Target: Ribonuclease VapC, from unclassified Candidatus Omnitrophota: MTFLDTNVILRYFVWDDPVKGERARRLFARIHAGRERVMTSVLVVAEVVWVAESQYGYPKVKLIELLQRFLNTPNLEIDRKDLLLAAVNLFELQPIDFIDAYHAVLMQTLGIQQIYSYDTDFDHVAGLRRIEP
Starting antibody, heavy and light variable domains: VH: EVQLQESGPSLVKPSQTLSLTCSVTGDSVTSEAWSWIRKFPGNKLEYMGYITYIGRTFYHPSLKSRISITRDTSKNQHYLQLSSVTTEDTATYYCANGLLEYWGEGTLVTVSA VL: DIVLTQSPATLSVTPGDSVSLSCRASQSVLVLLHWYQQKSHESPRLLIKYASTLVSGIPSRFSGSGSGTDFTLSINSVETEDFGMYFCQQGYGSPFTFGGGTKLEIK

The two are predicted to dock like this:
Amino acid sequence: MTFLDTNVILRYFVWDDPVKGERARRLFARIHAGRERVMTSVLVVAEVVWVAESQYGYPKVKLIELLQRFLNTPNLEIDRKDLLLAAVNLFELQPIDFIDAYHAVLMQTLGIQQIYSYDTDFDHVAGLRRIEP
Amino acid sequence: EVQLQESGPSLVKPSQTLSLTCSVTGDSVTSEAWSWIRKFPGNKLEYMGYITYIGRTFYHPSLKSRISITRDTSKNQHYLQLSSVTTEDTATYYCANGLLEYWGEGTLVTVSA
Amino acid sequence: DIVLTQSPATLSVTPGDSVSLSCRASQSVLVLLHWYQQKSHESPRLLIKYASTLVSGIPSRFSGSGSGTDFTLSINSVETEDFGMYFCQQGYGSPFTFGGGTKLEIK
């Protein structure tokens, strides 16, 4: 079991360094084939999304494609990957960012309906009530 | 407050294209995802697909070769086209929002010679 | 596709009875399971979202429970307007799918 860090994921999906990208592609080929078992965290996924958006200018459609390809990689373990997969669907269907979609799914799963937030984007999330301190 | 209304022909001949319109009031087709669902005789519901607020579409894999979902933001409408219909496409067709919270009244479409 | 199996197919009851309707998913859908009522000649009406959250305007005699693969819709003291079809729907996997329905009818 090996931990998969943000920068390897980015080289593979963004392809901004062909040498490191090719090495990452070979790693992902081994993962798909079941020759490698890897894991990562929700925090790494969040960082990948943030970097792709902020540093590489990915529009939402490309972020969704990246997330779908990455999260559906076989032999990749992520604690609460089920929440991440559900969050991608909400991210596509609602005008909110991915991190907000993840938290909305988490709150739904826990039965939590209210959020303290200054971010009015949560007003777009059905079934959640935004309040300010 | 959001209201949806389906419109289109109630009778379509086999091999033709079924075309339906969903008119939305109380919200914009660019602010949510919009879905099409159909209910077959015998009470089976099938989710057909959606168009998102950014214009991306998803189609049920069994329909992917025959279905098109589009929108016209100036008319606040979205559309379903289903080509090469057969009698097995006879159903009540509904439009709804992406999370299926509010639905149109539905329109029965019969496919027969 | 994620298959939702509803049971029983038909439930015959007298007004005032309390009932439970079952929905079982072929794989975990977390709490992304929703319940609809559909009366004759009407469109589906959302009753319960996210397994257990009662939709605003729906009577409190309706409740939902469950997570993962096993879900229940309960009606405490059935009223005459409750007769009709009940469907579960999962919003976890693509495509979204519906159960085959349970018909609630007067005995």
């Amino acid at each position: 079991m090996t931990f998969l860090d943000t920068n390897v994921i980015l080289r593979y999906f963004v392809w901004d360094d062909p040498v490191k990208g090719e090495r990452a592609r070979r790693l992902f080929a081994r993962i798909h084939a079941g020759r490698e078992r890897v894991m990562t965290s929700v925090l790494v996924v969040a960082e990948v999304v943030w970097v792709a958006e902020s540093q590489y200018g990915y529009p939402k459609v490309k972020l969704i494609e990246l997330l779908q390809r990455f999260l559906n990689t076989p032999n990749l373990e992520i604690d609460r990957k089920d929440l991440l997969l559900a969050a991608v669907n909400l991210f596509e269907l609602q005008p909110i960012d991915f991190i907000d979609a993840y938290h909305a799914v988490l709150m739904q799963t826990l039965g939590i309906q209210q959020i303290y937030s200054y971010d009015t984007d949560f007003d777009h999330v059905a079934g959640l009530r935004r309040i300010e301190p | 407050e959001v209201q949806l209304q389906e419109s289109g022909p109630s009778l379509v001949k086999p091999s033709q294209t079924l075309s339906l319109t969903c008119s939305v009031t109380g919200d914009s087709v660019t602010s949510e995802a919009w879905s099409w669902i159909r209910k077959f005789p015998g009470n089976k519901l099938e989710y057909m697909g959606y168009i998102t607020y950014i214009g991306r579409t998803f189609y049920h894999p069994s329909l992917k070769s025959r279905i098109s979902i589009t929108r016209d933001t100036s008319k606040n409408q979205h559309y379903l086209q289903l080509s090469s219909v057969t009698t097995e496409d006879t159903a009540t067709y509904y439009c709804a929002n992406g999370l299926l919270e509010y639905w149109g009244e539905g329109t029965l479409v019969t496919v027969s010679a | 596709d994620i298959v939702l199996t509803q049971s029983p197919a038909t439930l015959s009851v007298t007004p005032g009875d309390s009932v439970s309707l079952s929905c079982r998913a072929s794989q975990s859908v977390l709490v992304l399971l929703h319940w609809y009522q559909q009366k004759s000649h009407e469109s589906p009406r959302l009753l319960i979202k996210y397994a257990s959250t009662l939709v605003s305007g729906i009577p409190s005699r309706f409740s939902g429970s469950g997570s993962g693969t096993d879900f229940t819709l309960s009606i405490n003291s059935v009223e005459t307007e409750d007769f009709g079809m009940y469907f579960c729907q999962q919003g976890y996997g693509s495509p979204f799918t519906f159960g085959g329905g349970t018909k609630l009818e007067i005995k």

Every structure and every verdict on binding below is computed from a modelled interface; none has been measured.

## Trial 1: heavy T52S + light L32R

The template is always the best design so far, and here it is the starting antibody. What happens when Thr52 in CDR-H2 becomes serine and Leu32 in CDR-L1 becomes arginine?

Computed binding goes up, so both changes are carried forward. Heavy Thr52 rests against the target's Glu92, and Ser52 keeps only a faint touch there. Light Leu32 has slight contact with the target's Ala86 and Gln108, whereas Arg32 lies against Ala86 and hydrogen-bonds to Gln108. The gain may come from that new polar contact, though the two changes are not separated.

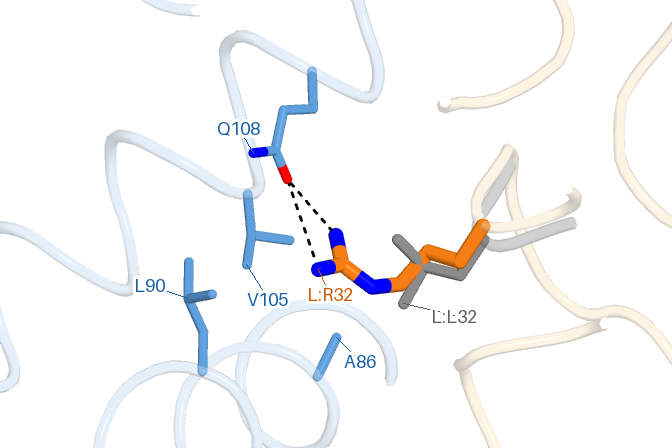
Light L32R, with the old side chain in gray, the new one in orange and the target's Ala86, Leu90, Val105 and Gln108 in blue. These views use one predicted model apiece and draw its polar contacts as dashes; the text counts only contacts that most of the models share.

## Trial 2: light V31L + light Y50H

Can CDR-L1 take a longer side chain at Val31 while Tyr50 in CDR-L2 becomes histidine?

This variant is a far poorer predicted binder, and the template stays. Leu31 still touches the target's Thr109, as Val31 does. His50 still sits against the target's Gln108 but loses the hydrogen bond that Tyr50 makes to it. Light Ser94 gains a hydrogen bond to the target's Asn89. The lost bond may contribute, but it seems a small reason for so large a drop.

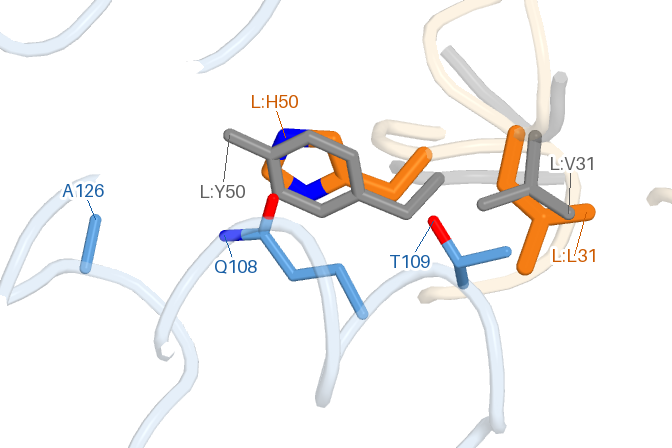
Light V31L and Y50H beside the target's Gln108, Thr109 and Ala126.

## Trial 3: light L30S

What if Leu30 in CDR-L1, which lies against the target's Asp82, becomes serine?

Computed binding goes down sharply, and the template is kept. The model no longer settles on a firm placement for the variant, so its contacts can't be read. Because this change is made alone, the loss belongs to it. Serine is smaller and more polar than leucine, so it probably gives up nonpolar contact surface.

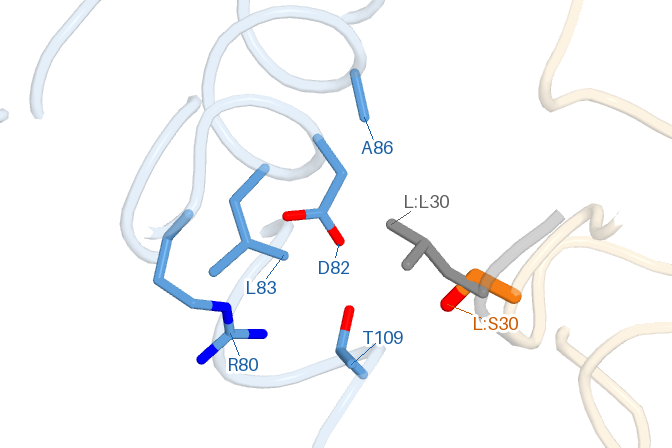
Light L30S near the target's Arg80, Asp82, Leu83, Ala86 and Thr109.

## Trial 4: light V31T + light R32F

Could an aromatic ring replace Arg32, with threonine next to it in place of Val31?

The calculation disfavors the pair, and the template is unchanged. Thr31 keeps the contact with the target's Thr109. Phe32 stays against the target's Ala86 and adds Val105, but it can't make Arg32's hydrogen bond to Gln108. Light Tyr50 loses its own bond to Gln108 as well. The extra nonpolar contact probably doesn't make up for the lost polar ones.

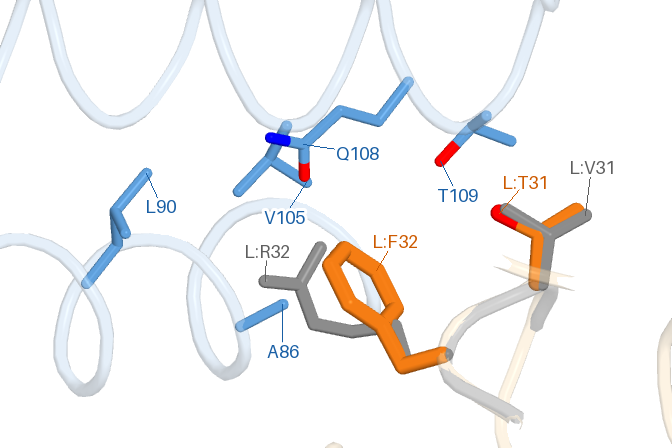
Light V31T and R32F with the target's Ala86, Leu90, Val105, Gln108 and Thr109.

## Trial 5: heavy G98Q + light L30S

Does Gln98 in CDR-H3, replacing a glycine that only grazes the target's Leu93, change the picture when light Leu30 is again serine?

The predicted effect is strongly negative, and the template remains. The model can't place this variant firmly, so no new contacts can be described. L30S alone already brings a large predicted loss, which could account for this one. What G98Q adds or subtracts can't be told.

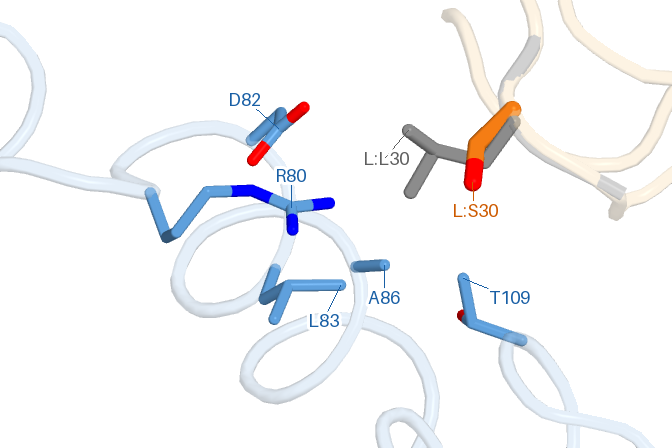
Light L30S, laid onto the template's pose, near the target's Arg80, Asp82, Leu83, Ala86 and Thr109.

## Trial 6: heavy S52D + light Y50N

How does the interface respond to an acid at heavy position 52, close to the target's Glu92, together with a shorter polar side chain at light position 50?

The variant is predicted to diminish binding greatly, and neither change is kept. In the template, Ser52 lightly touches Glu92, and light Tyr50 lies against Gln108 with a hydrogen bond. The variant has no dependable placement. Asp52 would bring a negative charge near another negative charge, a likely handicap, but the share of each change is unknown.

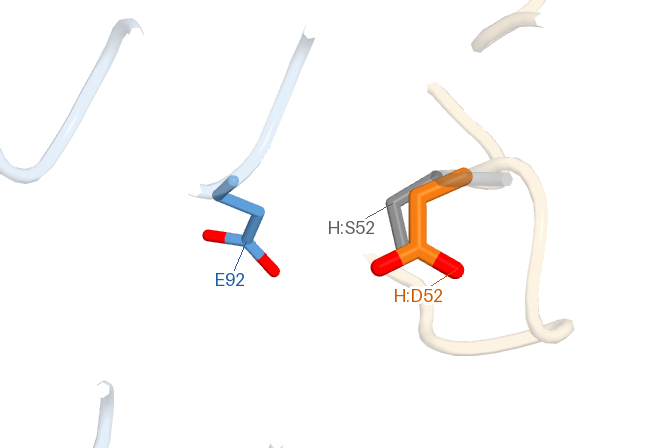
Heavy S52D, laid onto the template's pose, beside the target's Glu92.

## Trial 7: heavy G98V

Would a small nonpolar side chain at Gly98, in CDR-H3, make better use of the target's Leu93?

Computed binding goes down, and glycine stays in the template. Yet the contacts look fuller: Val98 lies against Leu93, where Gly98 only brushes it, and heavy Tyr53 gains contact with the target's Glu92. The listed contacts therefore don't explain the result.

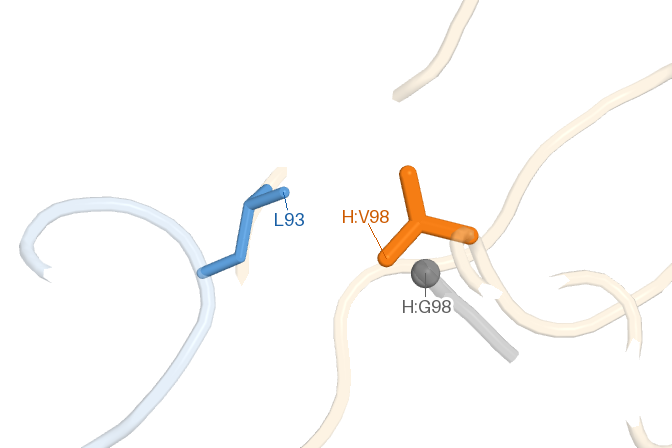
Heavy G98V beside the target's Leu93.

## Trial 8: heavy I54L + light G93L

What do two leucines do, one replacing Ile54 in CDR-H2 and the other Gly93 in CDR-L3?

This is a better predicted binder, and both leucines join the template. Heavy Leu54 keeps Ile54's contacts with the target's Lys60 and Val61. Light Gly93 has no lasting contact, whereas Leu93 reaches the target's Leu85. Light Ser94 also gains a hydrogen bond to Asn89. The new nonpolar contact at Leu85 is a plausible source of the gain, though the changes are not tested apart.

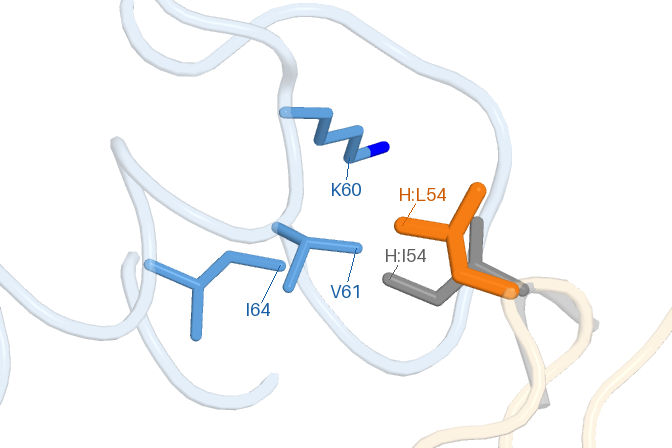
Heavy I54L with the target's Lys60, Val61 and Ile64.

## Trial 9: heavy R56Y + light R32L

Can the interface do without two arginines, Arg56 in CDR-H2 and Arg32 in CDR-L1?

The calculation strongly disfavors this variant, and both arginines stay. In the template, heavy Arg56 forms a salt bridge with the target's Glu92, hydrogen-bonds to Gln68 and touches Val61. Light Arg32 hydrogen-bonds to Gln108. The variant's own contacts can't be read with confidence. Tyrosine carries no positive charge to pair with Glu92, which probably hurts, but the light change may share the blame.

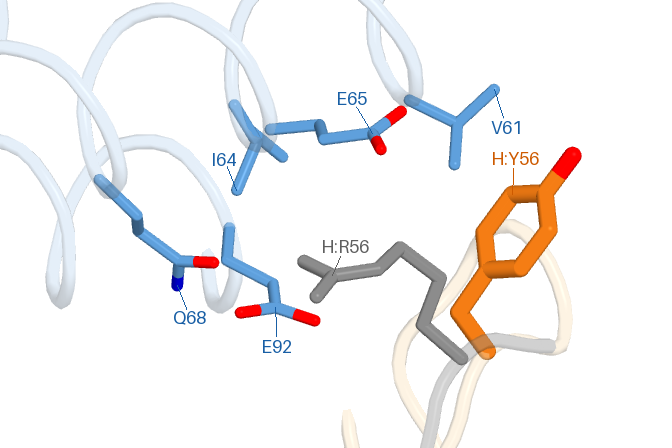
Heavy R56Y among the target's Val61, Ile64, Glu65, Gln68 and Glu92.

## Trial 10: heavy L54S + light F96L

What follows when Leu54 in CDR-H2 shrinks to serine and Phe96 in CDR-L3 loses its ring?

Computed binding goes down sharply, and the template holds. Heavy Leu54 covers the target's Lys60 and Val61, while Ser54 only grazes Val61. Light Phe96 rests on the target's Leu93, and Leu96 finds no stable partner. Elsewhere, heavy Tyr53 loses its hydrogen bond to the backbone of Gln94, and light Leu93 lets go of Leu85. Lost nonpolar contact is a likely cause, shared in unknown proportion.

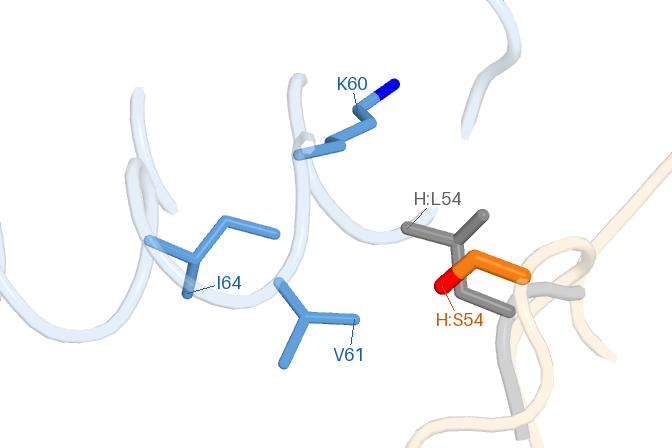
Heavy L54S with the target's Lys60, Val61 and Ile64.

## Trial 11: heavy L54V + light F96E

Is valine long enough at heavy position 54, and can light position 96 take an acid?

The pair is a far poorer predicted binder, so the template keeps Leu54 and Phe96. The variant isn't placed reliably, which leaves only the template's contacts to reason from: Leu54 on the target's Lys60 and Val61, Phe96 on Leu93. A charged glutamate suits a leucine neighbor poorly, so it may well be costly. Valine's part is unresolved.

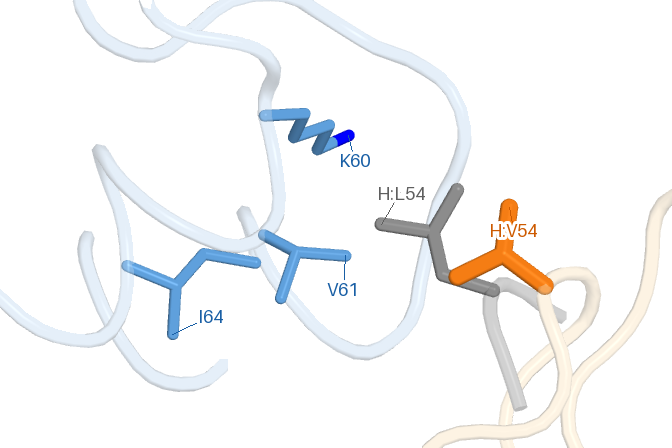
Heavy L54V, laid onto the template's pose, with the target's Lys60, Val61 and Ile64.

## Trial 12: light G91D + light F96L

Could an aspartate at Gly91 make up for leucine at position 96, both in CDR-L3?

The predicted effect is negative, and neither change is adopted. Asp91 forms a hydrogen bond to the target's Asn89, but through its backbone rather than its acidic side chain. Leu96 leaves the target's Leu93, which Phe96 covers, and merely skims Asn89. The loss of the aromatic contact probably matters, though G91D can't be cleared.

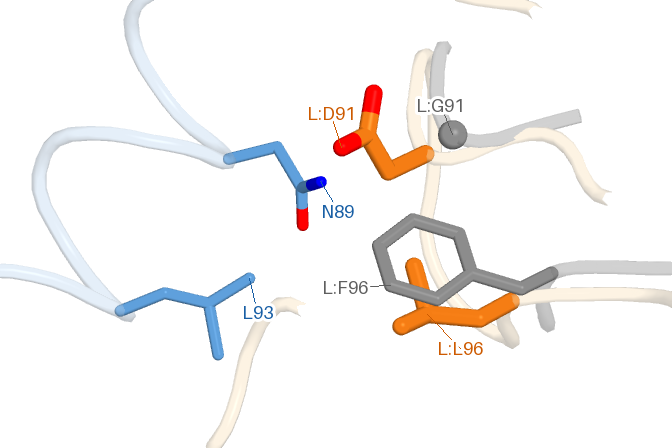
Light G91D and F96L beside the target's Asn89 and Leu93.

## Trial 13: heavy A33P

What does proline do at Ala33, the CDR-H1 residue that sits on the target's Leu93?

It is predicted to diminish binding, and alanine stays. Pro33 still touches Leu93, so the local contact survives. The losses are elsewhere: heavy Leu99 leaves the target's Gln94, and light Leu93 leaves Leu85. Proline is rigid and may disturb the way the loops settle, but that is only an inference.

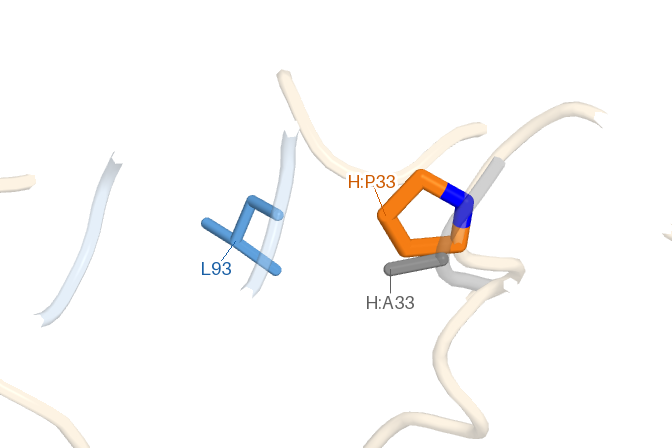
Heavy A33P beside the target's Leu93.

## Trial 14: heavy S52T + light R32L

Now that the template has leucines at heavy 54 and light 93, what if positions 52 and 32 return to their starting residues?

Computed binding goes down, so Ser52 and Arg32 remain. Thr52 makes fuller contact with the target's Glu92 than Ser52 does. Leu32, however, loses the hydrogen bond to Gln108 and only brushes Ala86. Light Tyr92 gains a backbone hydrogen bond to Asn89, while light Leu93 loses Leu85. The missing Arg32 bond is a reasonable suspect, not a proven one.

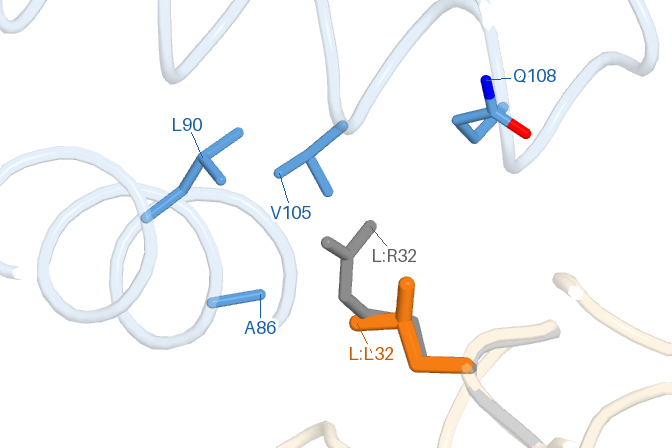
Light R32L with the target's Ala86, Leu90, Val105 and Gln108.

## Trial 15: light Y50I

Tyr50 in CDR-L2 both touches the target's Gln108 and hydrogen-bonds to it. Can isoleucine, which cannot form that bond, stand in?

The calculation favors the change, and Ile50 enters the template. It keeps the contact with Gln108 and gives up only the hydrogen bond. A compact nonpolar side chain may suit this spot better than a polar one, but the contacts alone would not have foretold a gain.

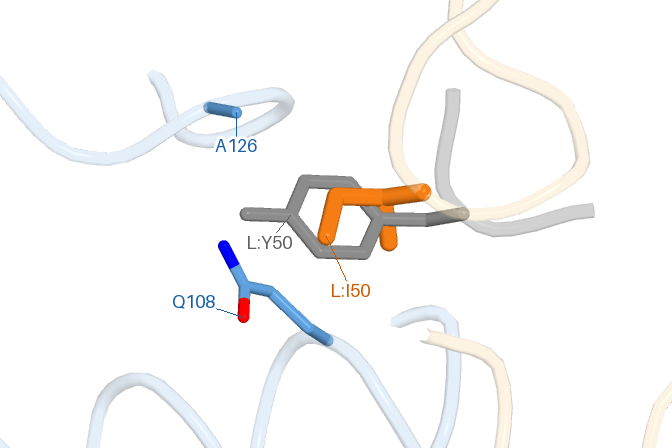
Light Y50I beside the target's Gln108 and Ala126.

## Trial 16: heavy A33R + heavy R56I

What if a positive charge appears at position 33 in CDR-H1 while the one at position 56 in CDR-H2 is removed?

This variant is a far poorer predicted binder, and the template stands. Ala33 sits on the target's Leu93, and Arg56 bridges to Glu92 and bonds to Gln68. The variant has no trustworthy placement. Isoleucine can't replace Arg56's charge, and a large charged side chain is a doubtful partner for Leu93. Either could be responsible.

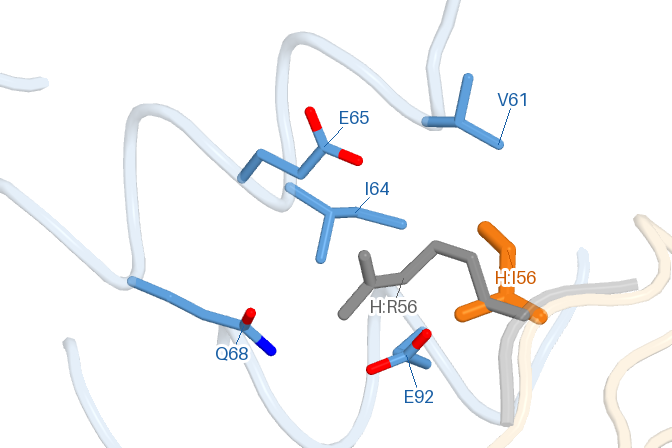
Heavy R56I, laid onto the template's pose, with the target's Val61, Ile64, Glu65, Gln68 and Glu92.

## Trial 17: heavy S52R + light F96I

Does an arginine at heavy position 52, near the target's Glu92, help when light Phe96 becomes isoleucine?

The variant is predicted to diminish binding strongly, and both changes are dropped. Ser52 has only a light touch on Glu92, and Phe96 rests on Leu93. The model gives no clear placement to show whether Arg52 meets Glu92. Isoleucine lacks Phe96's aromatic ring, a possible cause, but the two effects stay entangled.

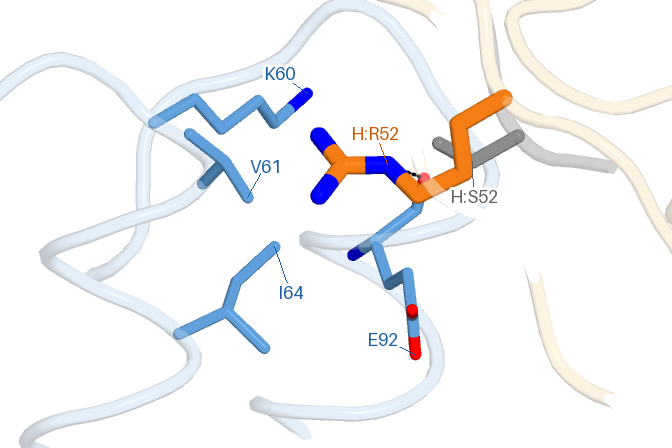
Heavy S52R near the target's Lys60, Val61, Ile64 and Glu92.

## The best design

The overall best is the template from trial 15, with heavy T52S + I54L and light L32R + Y50I + G93L. It is a far better predicted binder than the starting antibody.

Best design, heavy and light variable domains: VH: EVQLQESGPSLVKPSQTLSLTCSVTGDSVTSEAWSWIRKFPGNKLEYMGYISYLGRTFYHPSLKSRISITRDTSKNQHYLQLSSVTTEDTATYYCANGLLEYWGEGTLVTVSA VL: DIVLTQSPATLSVTPGDSVSLSCRASQSVLVRLHWYQQKSHESPRLLIKIASTLVSGIPSRFSGSGSGTDFTLSINSVETEDFGMYFCQQGYLSPFTFGGGTKLEIK

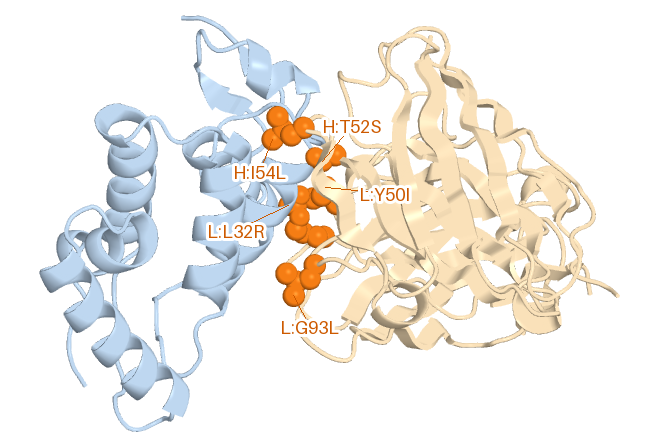
The whole final complex, with the target in pale blue, the binder in pale orange and the side chains that differ from the start as orange spheres.

## What this target wants from a binder

The predictions favor nonpolar side chains around a few polar anchors. On the light chain, Leu30 has the clearest support: serine alone costs a great deal. Phe96 covers the target's Leu93, and all four variants that replace it do worse, though always with a second change. Ile50 is favored on its own against Gln108, and Leu93 adds contact with Leu85.

Among the anchors, heavy Arg56 answers the negative charge of Glu92. Both uncharged replacements fall far behind, each alongside another change. Light Arg32 bonds to Gln108, and every variant without it fares worse, again in pairs.

On the heavy chain, keep leucine at 54, over Lys60 and Val61; serine and valine there appear only in losing pairs. Keep positions 33 and 98 small, since proline and valine, each tested alone, lower computed binding. Serine is the safest choice at 52, where an acid or an arginine appears only in variants that do far worse.

Avoid, then, trimming the nonpolar contacts, removing the charge opposite Glu92, or judging a change by its contact count alone: Val98 gains contact and loses predicted binding, while Ile50 does the reverse.